Designing a minibinder against a Chloroflexota transcriptional repressor

The target is a transcriptional repressor from a Chloroflexota bacterium.

Target sequence: MHHYVKSSNEMLRKRGYRLTPQRHMILSVIQEADGHLSIDQITQRVQERNPYVSLSTVYRTLELLRELGLVREVHLPGEQPHYEAVEGTAHHHLVCRRCRTVIHLDDTLLGNLNEKLQNQYHFHGLTLDLVAAGYCDACWKTLQAE

Starting binder sequence: NGREEEEEPLLAYIRQHQREFREIEREYRRELREAREAGDPEEFRRLLRMFERDREEYRLNYGDAMEQLEEIRNQ

Here is the predicted structure of the unmutated complex.
Amino acid sequence: MHHYVKSSNEMLRKRGYRLTPQRHMILSVIQEADGHLSIDQITQRVQERNPYVSLSTVYRTLELLRELGLVREVHLPGEQPHYEAVEGTAHHHLVCRRCRTVIHLDDTLLGNLNEKLQNQYHFHGLTLDLVAAGYCDACWKTLQAE
Amino acid sequence: NGREEEEEPLLAYIRQHQREFREIEREYRRELREAREAGDPEEFRRLLRMFERDREEYRLNYGDAMEQLEEIRNQ
């Protein structure tokens, strides 16, 4: 059994949930993706493995996984919701205030911010989840042309 | 024949899904019994809520599969 899969099952049981085979398969589809997937994309990939899993089942499972903090919903303006796995790493995003585009930041872009905060403010055991709001280049240029 | 060939893989899925839930159900019943014998009412209630949630999800998924079967039969 894949190491990542075993870790997810143990986490679910510790949080008071049982990892059913179907929940496990749906979570794995999302975890294996490079980035975020729409519900239709998740359903398509799930159905490649088990064609009789309905869209309704996928949706209900995504709601459960989101409640548990194992996936997160990504809002893309004018599109259906997208989902991505919540990994064990910090999650940092840029959000455009105008068009609501979301850009996922590589953890390495923040450098050693945890160390700097610990050294300067003497905080320990820090958890960082950064969301920075601004304007993407296209929206910024549009606003400047007014 | 054509309808039977289309139905059989779905029926196999339904049967496998049912077998998987029966196994989960047996595990819950064992865990509930153990919590009762240990005198741990908080764990018993937690397990019962987990079991009720999983049972409802199974019921809904089973319903979705039965709708697919009815669609095949009504073609």

Every structure and outcome here is a computed prediction, and none has been measured in an experiment.

Q: What do M50->I and A65->L do for the starting binder?

A: They are expected to help. On the binder's second helix, I50 rests against the target's G16 and Y17 as methionine did, while L65 just reaches the target's Y52. Binder residues Y28 and R46 gain hydrogen bonds to the target backbone at G16 and R15. Neither mutation can be credited alone, and both enter the working design.

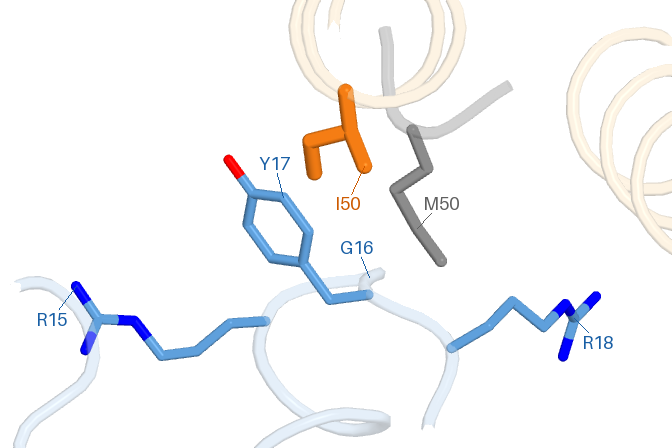
M50->I beside target residues R15, G16, Y17 and R18, with the old side chain gray, the new one orange and the target blue. Here and below, any dashes link polar atoms that lie close in one sampled model; the text goes by what most predictions agree on, which may be fewer bonds.

Q: What happens with I24->H, R53->K and L60->F?

A: This step is expected to hurt. H24 gains a hydrogen bond to the target's R18, and F60 extends its packing to the target's S56. K53, however, loses arginine's contacts with target residues Y17 and E67. Keeping the charge evidently does not preserve what the broader arginine tip was doing.

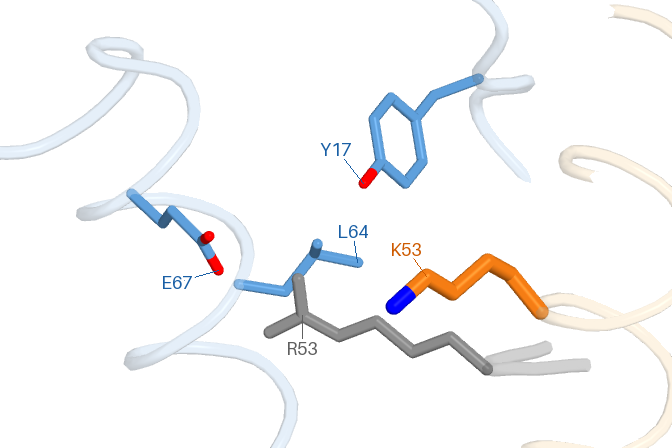
R53->K with target residues Y17, L64 and E67.

Q: How about I24->G and Y28->E, on the first helix?

A: No real change is expected, so the working design stays. Glycine gives up packing on the target's T20. E28 trades tyrosine's contacts for a salt bridge to the target's R18, which the binder's E31 releases. One acid may simply be replacing another.

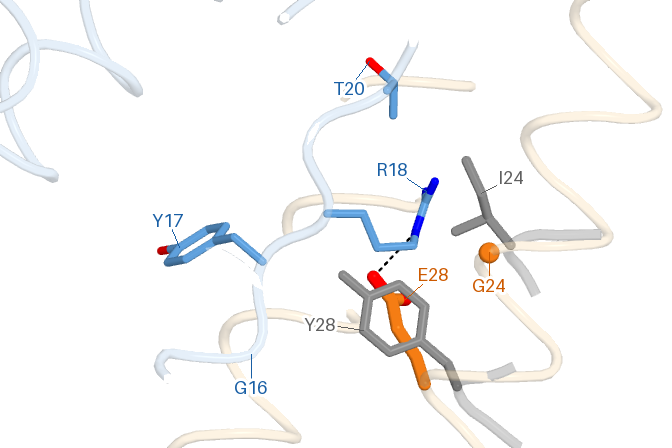
Y28->E and I24->G with target residues G16, Y17, R18 and T20.

Q: Where do I50->Y and D64->L leave the design?

A: It is expected to fare about the same, and neither is kept. Y50 still lies against the target's G16 and Y17. Leucine cannot make D64's hydrogen bonds to target residues S54 and T57 or its salt bridge to the target's R60. The binder's E57 switches from the target's R23 to R60, perhaps compensating.

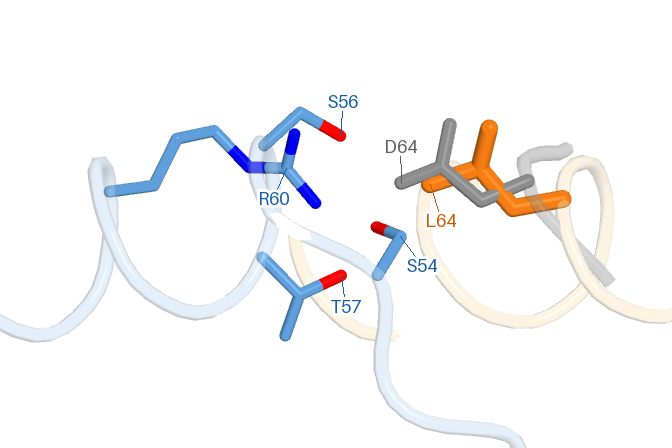
D64->L with target residues S54, S56, T57 and R60.

Q: What follows from E20->L, Y28->Q and D54->V?

A: They are expected to hurt badly. The binder can no longer be placed on the target with confidence, so there are no new contacts to read. Previously, E20 lay against the target's P21, Y28 against its R18, and D54 paired with its R23. Removing two acids that face a basic surface may contribute.

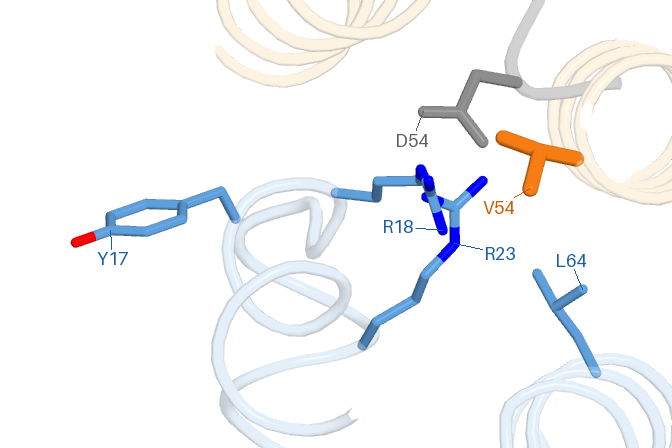
D54->V with target residues Y17, R18, R23 and L64.

Q: What is the effect of E27->I and D54->N?

A: The expected effect is negligible, and the working design stands. Both salt bridges go: I27 only brushes the target's R18, while N54 holds the target's R23 through a neutral hydrogen bond. These two charges appear dispensable, so acid loss alone is a poor explanation for the previous step.

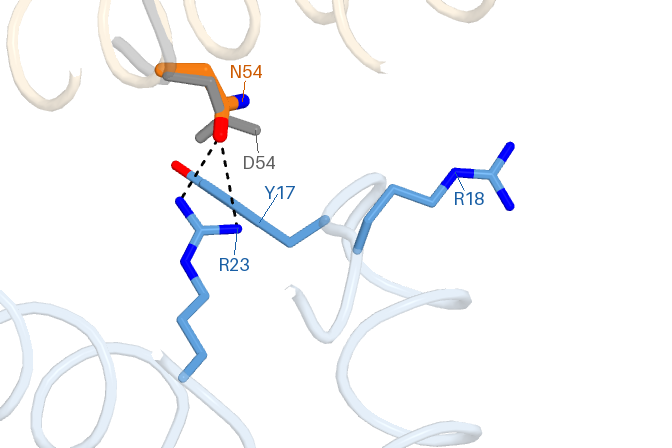
D54->N with target residues Y17, R18 and R23.

Q: How do L10->I and E20->I compare?

A: These are expected to make little difference and are set aside. I10 covers the target's Y52 as leucine did, and I20 takes over the packing on the target's P21. An aromatic ring and a proline ring both offer surfaces that suit an aliphatic side chain.

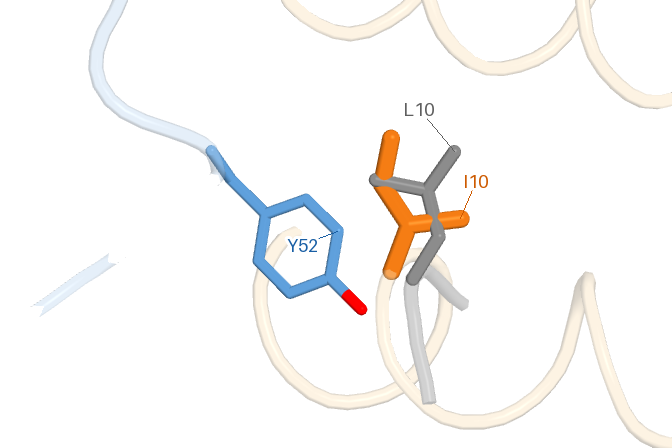
L10->I with the target's Y52.

Q: What comes of E31->L, R46->W and E57->S?

A: This trio is expected to hurt a great deal. The binder shifts, losing E31's salt bridges to target residues R13 and R18 and E57's to R23. W46 lies against the target's R15 and L68 but drops arginine's hydrogen bond to the backbone. The new nonpolar contact seems poor compensation.

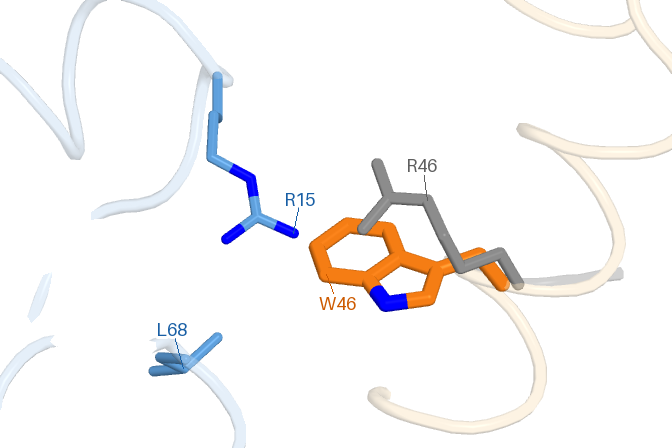
R46->W with target residues R15 and L68, the old binder overlaid on the new pose.

Q: And I24->Y, I50->Y and E57->Q?

A: They are expected to hurt. Y24 spreads across the target's R18, T20 and P21, while Y50 moves from the target's Y17 toward R15. Q57 reduces the salt bridge with the target's R23 to a hydrogen bond. Since Y50 was tolerated earlier, suspicion leans toward the other two mutations.

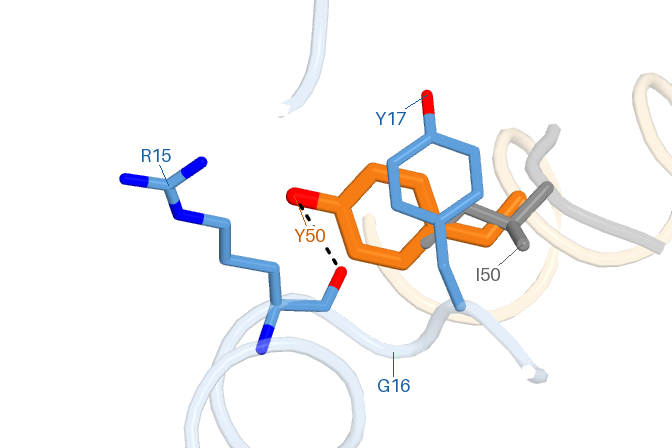
I50->Y with target residues R15, G16 and Y17.

Q: How does the binder take E31->Q, L60->Y and Q68->N?

A: The step is expected to hurt considerably. Neutral Q31 lets go of the target's R13 and R18. N68, one carbon shorter than glutamine, loses the hydrogen bond to the backbone of the target's Y52. Y60 still packs on the target's R60. Either loss could matter, and they cannot be separated here.

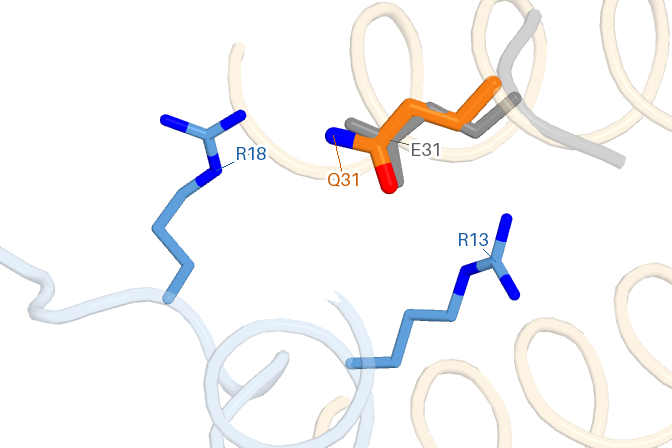
E31->Q with target residues R13 and R18.

Q: What about Y28->R, R53->P and E57->R?

A: They are expected to hurt severely. No dependable binding arrangement emerges. The new arginines replace residues that touched the target's R18 and R23, making repulsion plausible. Proline removes the side chain that held the target's Y17 and E67, and it may also disrupt the second helix.

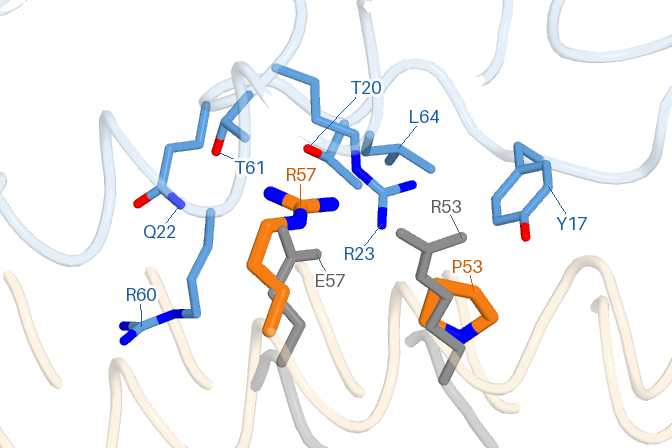
E57->R and R53->P overlaid on the earlier pose, with target residues including Y17, R23 and R60.

Q: What do E20->R and Q68->V bring?

A: The pair is expected to hurt substantially. R20 still packs on the target's P21, though it brings positive charge to an already basic surface. Valine cannot hydrogen bond through its side chain, and V68 loses touch with the target's Y52. Both replacements of Q68 have now accompanied large setbacks, each alongside other mutations.

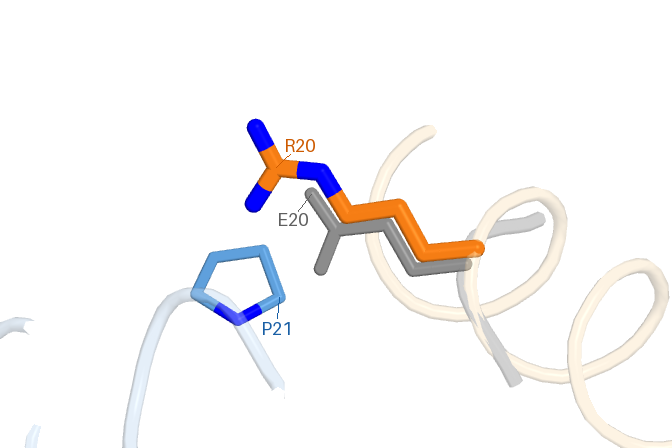
E20->R with the target's P21.

Q: How do L10->Q and E20->D fare?

A: These too are expected to hurt sharply. Q10 remains against the target's Y52 but is polar, and the shorter D20 hardly reaches the target's P21. Since isoleucine was tolerated at both positions, a reasonable inference is that one or both rings need nonpolar cover.

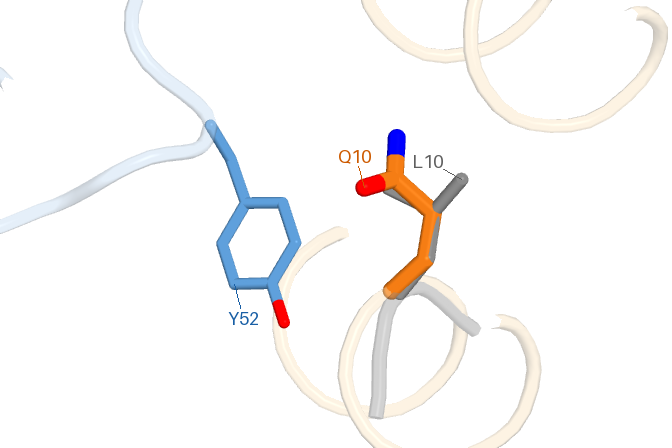
L10->Q with the target's Y52.

Q: What happens with R53->N and D54->T?

A: They are expected to help. The binder settles into a new position. N53 gives up the salt bridge to the target's E67 but hydrogen bonds to the backbone of its G16 and packs on its Y17. T54 leaves the target's R23 and sits lightly by R18 and T20. Binder residues Y28 and E57 gain hydrogen bonds to the target's R18 and T20, respectively. The repositioning may be the benefit, and both mutations join the working design.

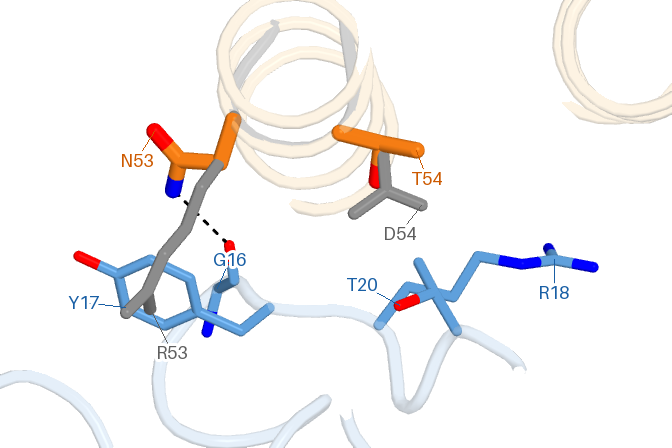
R53->N and D54->T with target residues G16, Y17, R18 and T20, the old binder overlaid on the new pose.

Q: What is the result of Y13->F and E27->Y?

A: Together they are expected to hurt greatly. F13 still packs on the target's N50 and Y52, but without a hydroxyl it cannot hydrogen bond to N50. Y27 forfeits the salt bridge to the target's R18, and the binder shifts. Losing that bridge was tolerated in the earlier pose, which points toward the missing hydroxyl or the added bulk.

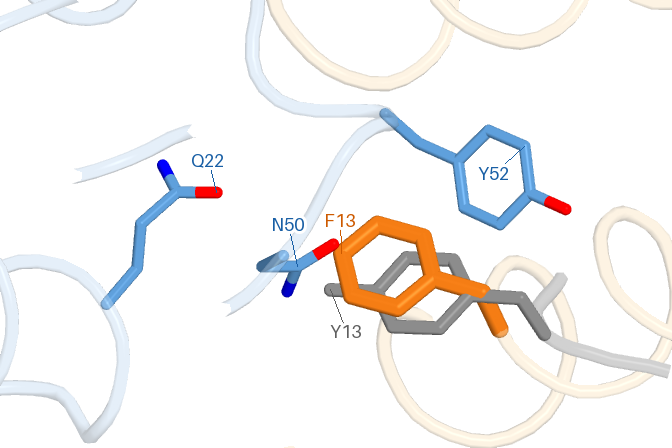
Y13->F with target residues Q22, N50 and Y52.

Q: What about P9->A, H17->F and F21->G?

A: These are expected to hurt heavily. Position 9 only grazes the target's Y52, and positions 17 and 21 make no lasting target contact before or after, so their own contacts do not explain it. Glycine may loosen the first helix, whose I24, E27 and Y28 all lose interactions with the target's R18.

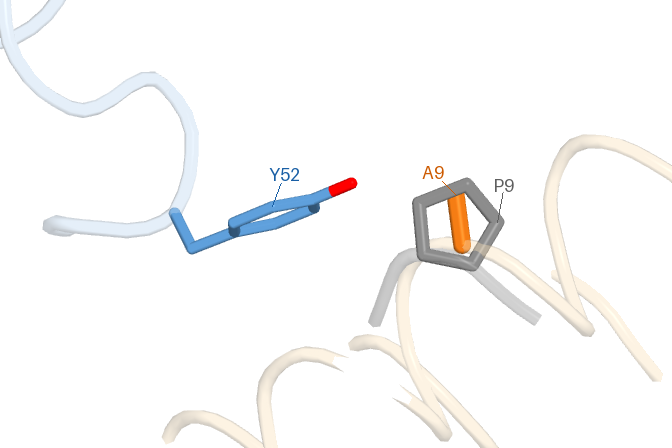
P9->A with the target's Y52.

Q: How do I24->V, N53->T and E57->D turn out?

A: The step is expected to hurt markedly. The binder shifts, with V24 moving from the target's R18 to T20 and T53 losing the target's G16 and Y17. D57 pairs with the target's R23 and R60 but releases T20. Salt bridges alone apparently cannot make up for a weakened hold on the loop around G16.

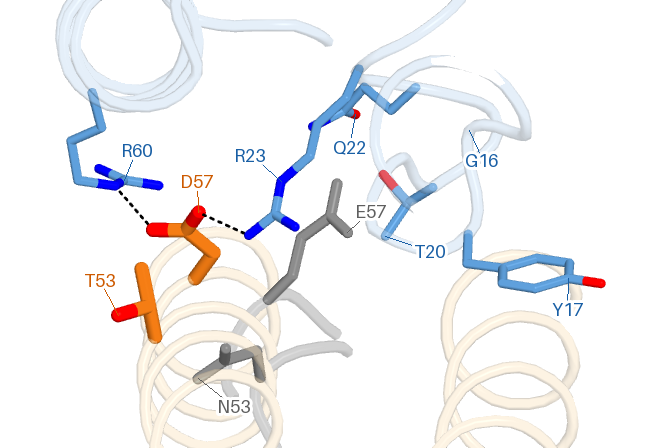
E57->D and N53->T with target residues including G16, Y17, T20, R23 and R60.

Q: What do Q18->E, Y28->D and N53->R do?

A: They are expected to help. D28 forms a salt bridge with the target's R18, which the binder's E27 releases. The restored R53 keeps asparagine's hold on the target's G16 backbone and Y17. E18 makes no steady contact, though its charge may suit the basic target. The binder's E20 also gains a hydrogen bond to the target's Q22, and its E31 a salt bridge to the target's R13. All three mutations are kept, with the credit shared.

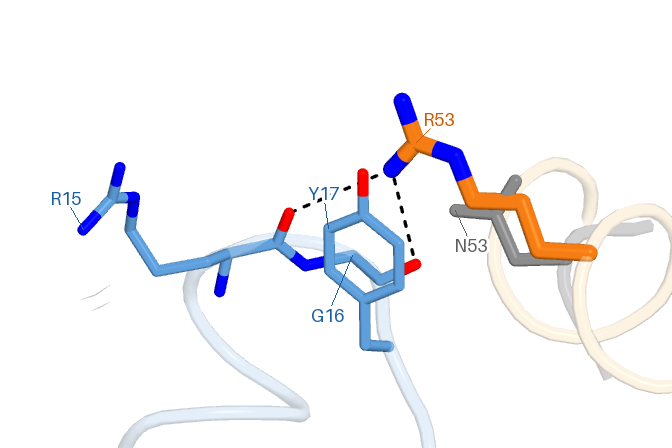
N53->R with target residues R15, G16 and Y17.

This is the best design overall, predicted to be far better than the start and to have a confidently modelled interface. It carries Q18->E, Y28->D, M50->I, D54->T and A65->L.

Final binder sequence: NGREEEEEPLLAYIRQHEREFREIEREDRRELREAREAGDPEEFRRLLRIFERTREEYRLNYGDLMEQLEEIRNQ

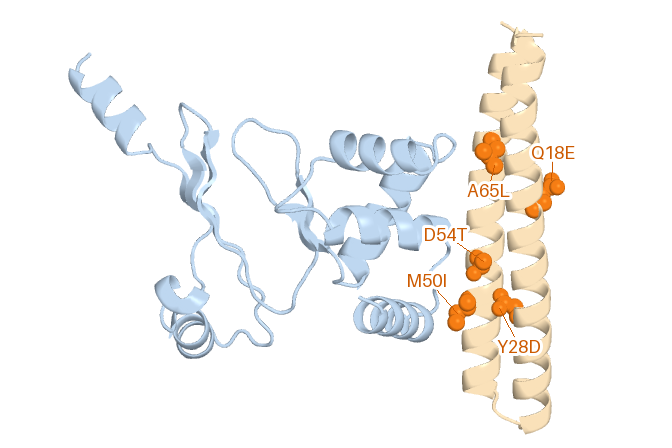
The final complex, with the target pale blue, the binder pale orange and the side chains that differ from the start as orange spheres.

What, then, does this target want? The predictions favor well-placed acids facing its arginines: the binder's D28 at R18, E31 at R13, and E57 at R23 and R60. Every step replacing E31 or E57 is expected to hurt, whereas the acids at binder positions 27, 54 and 64 appear replaceable.

Along the target's G16 and Y17, the predictions favor isoleucine at binder position 50 and arginine or asparagine at 53, with threonine at 54 beside the target's R18. Around the target's Y52, they favor an aliphatic residue at binder position 10, tyrosine at 13 to hydrogen bond with the target's N50, and glutamine at 68 to reach the backbone. Glutamate or isoleucine suits binder position 20.

Because the mutations came in groups, the cautions are inferences. The predictions disfavor arginine at binder positions 20, 28 and 57, aromatic rings at 24 and 60, and likely helix breakers such as glycine at 21 or proline at 53.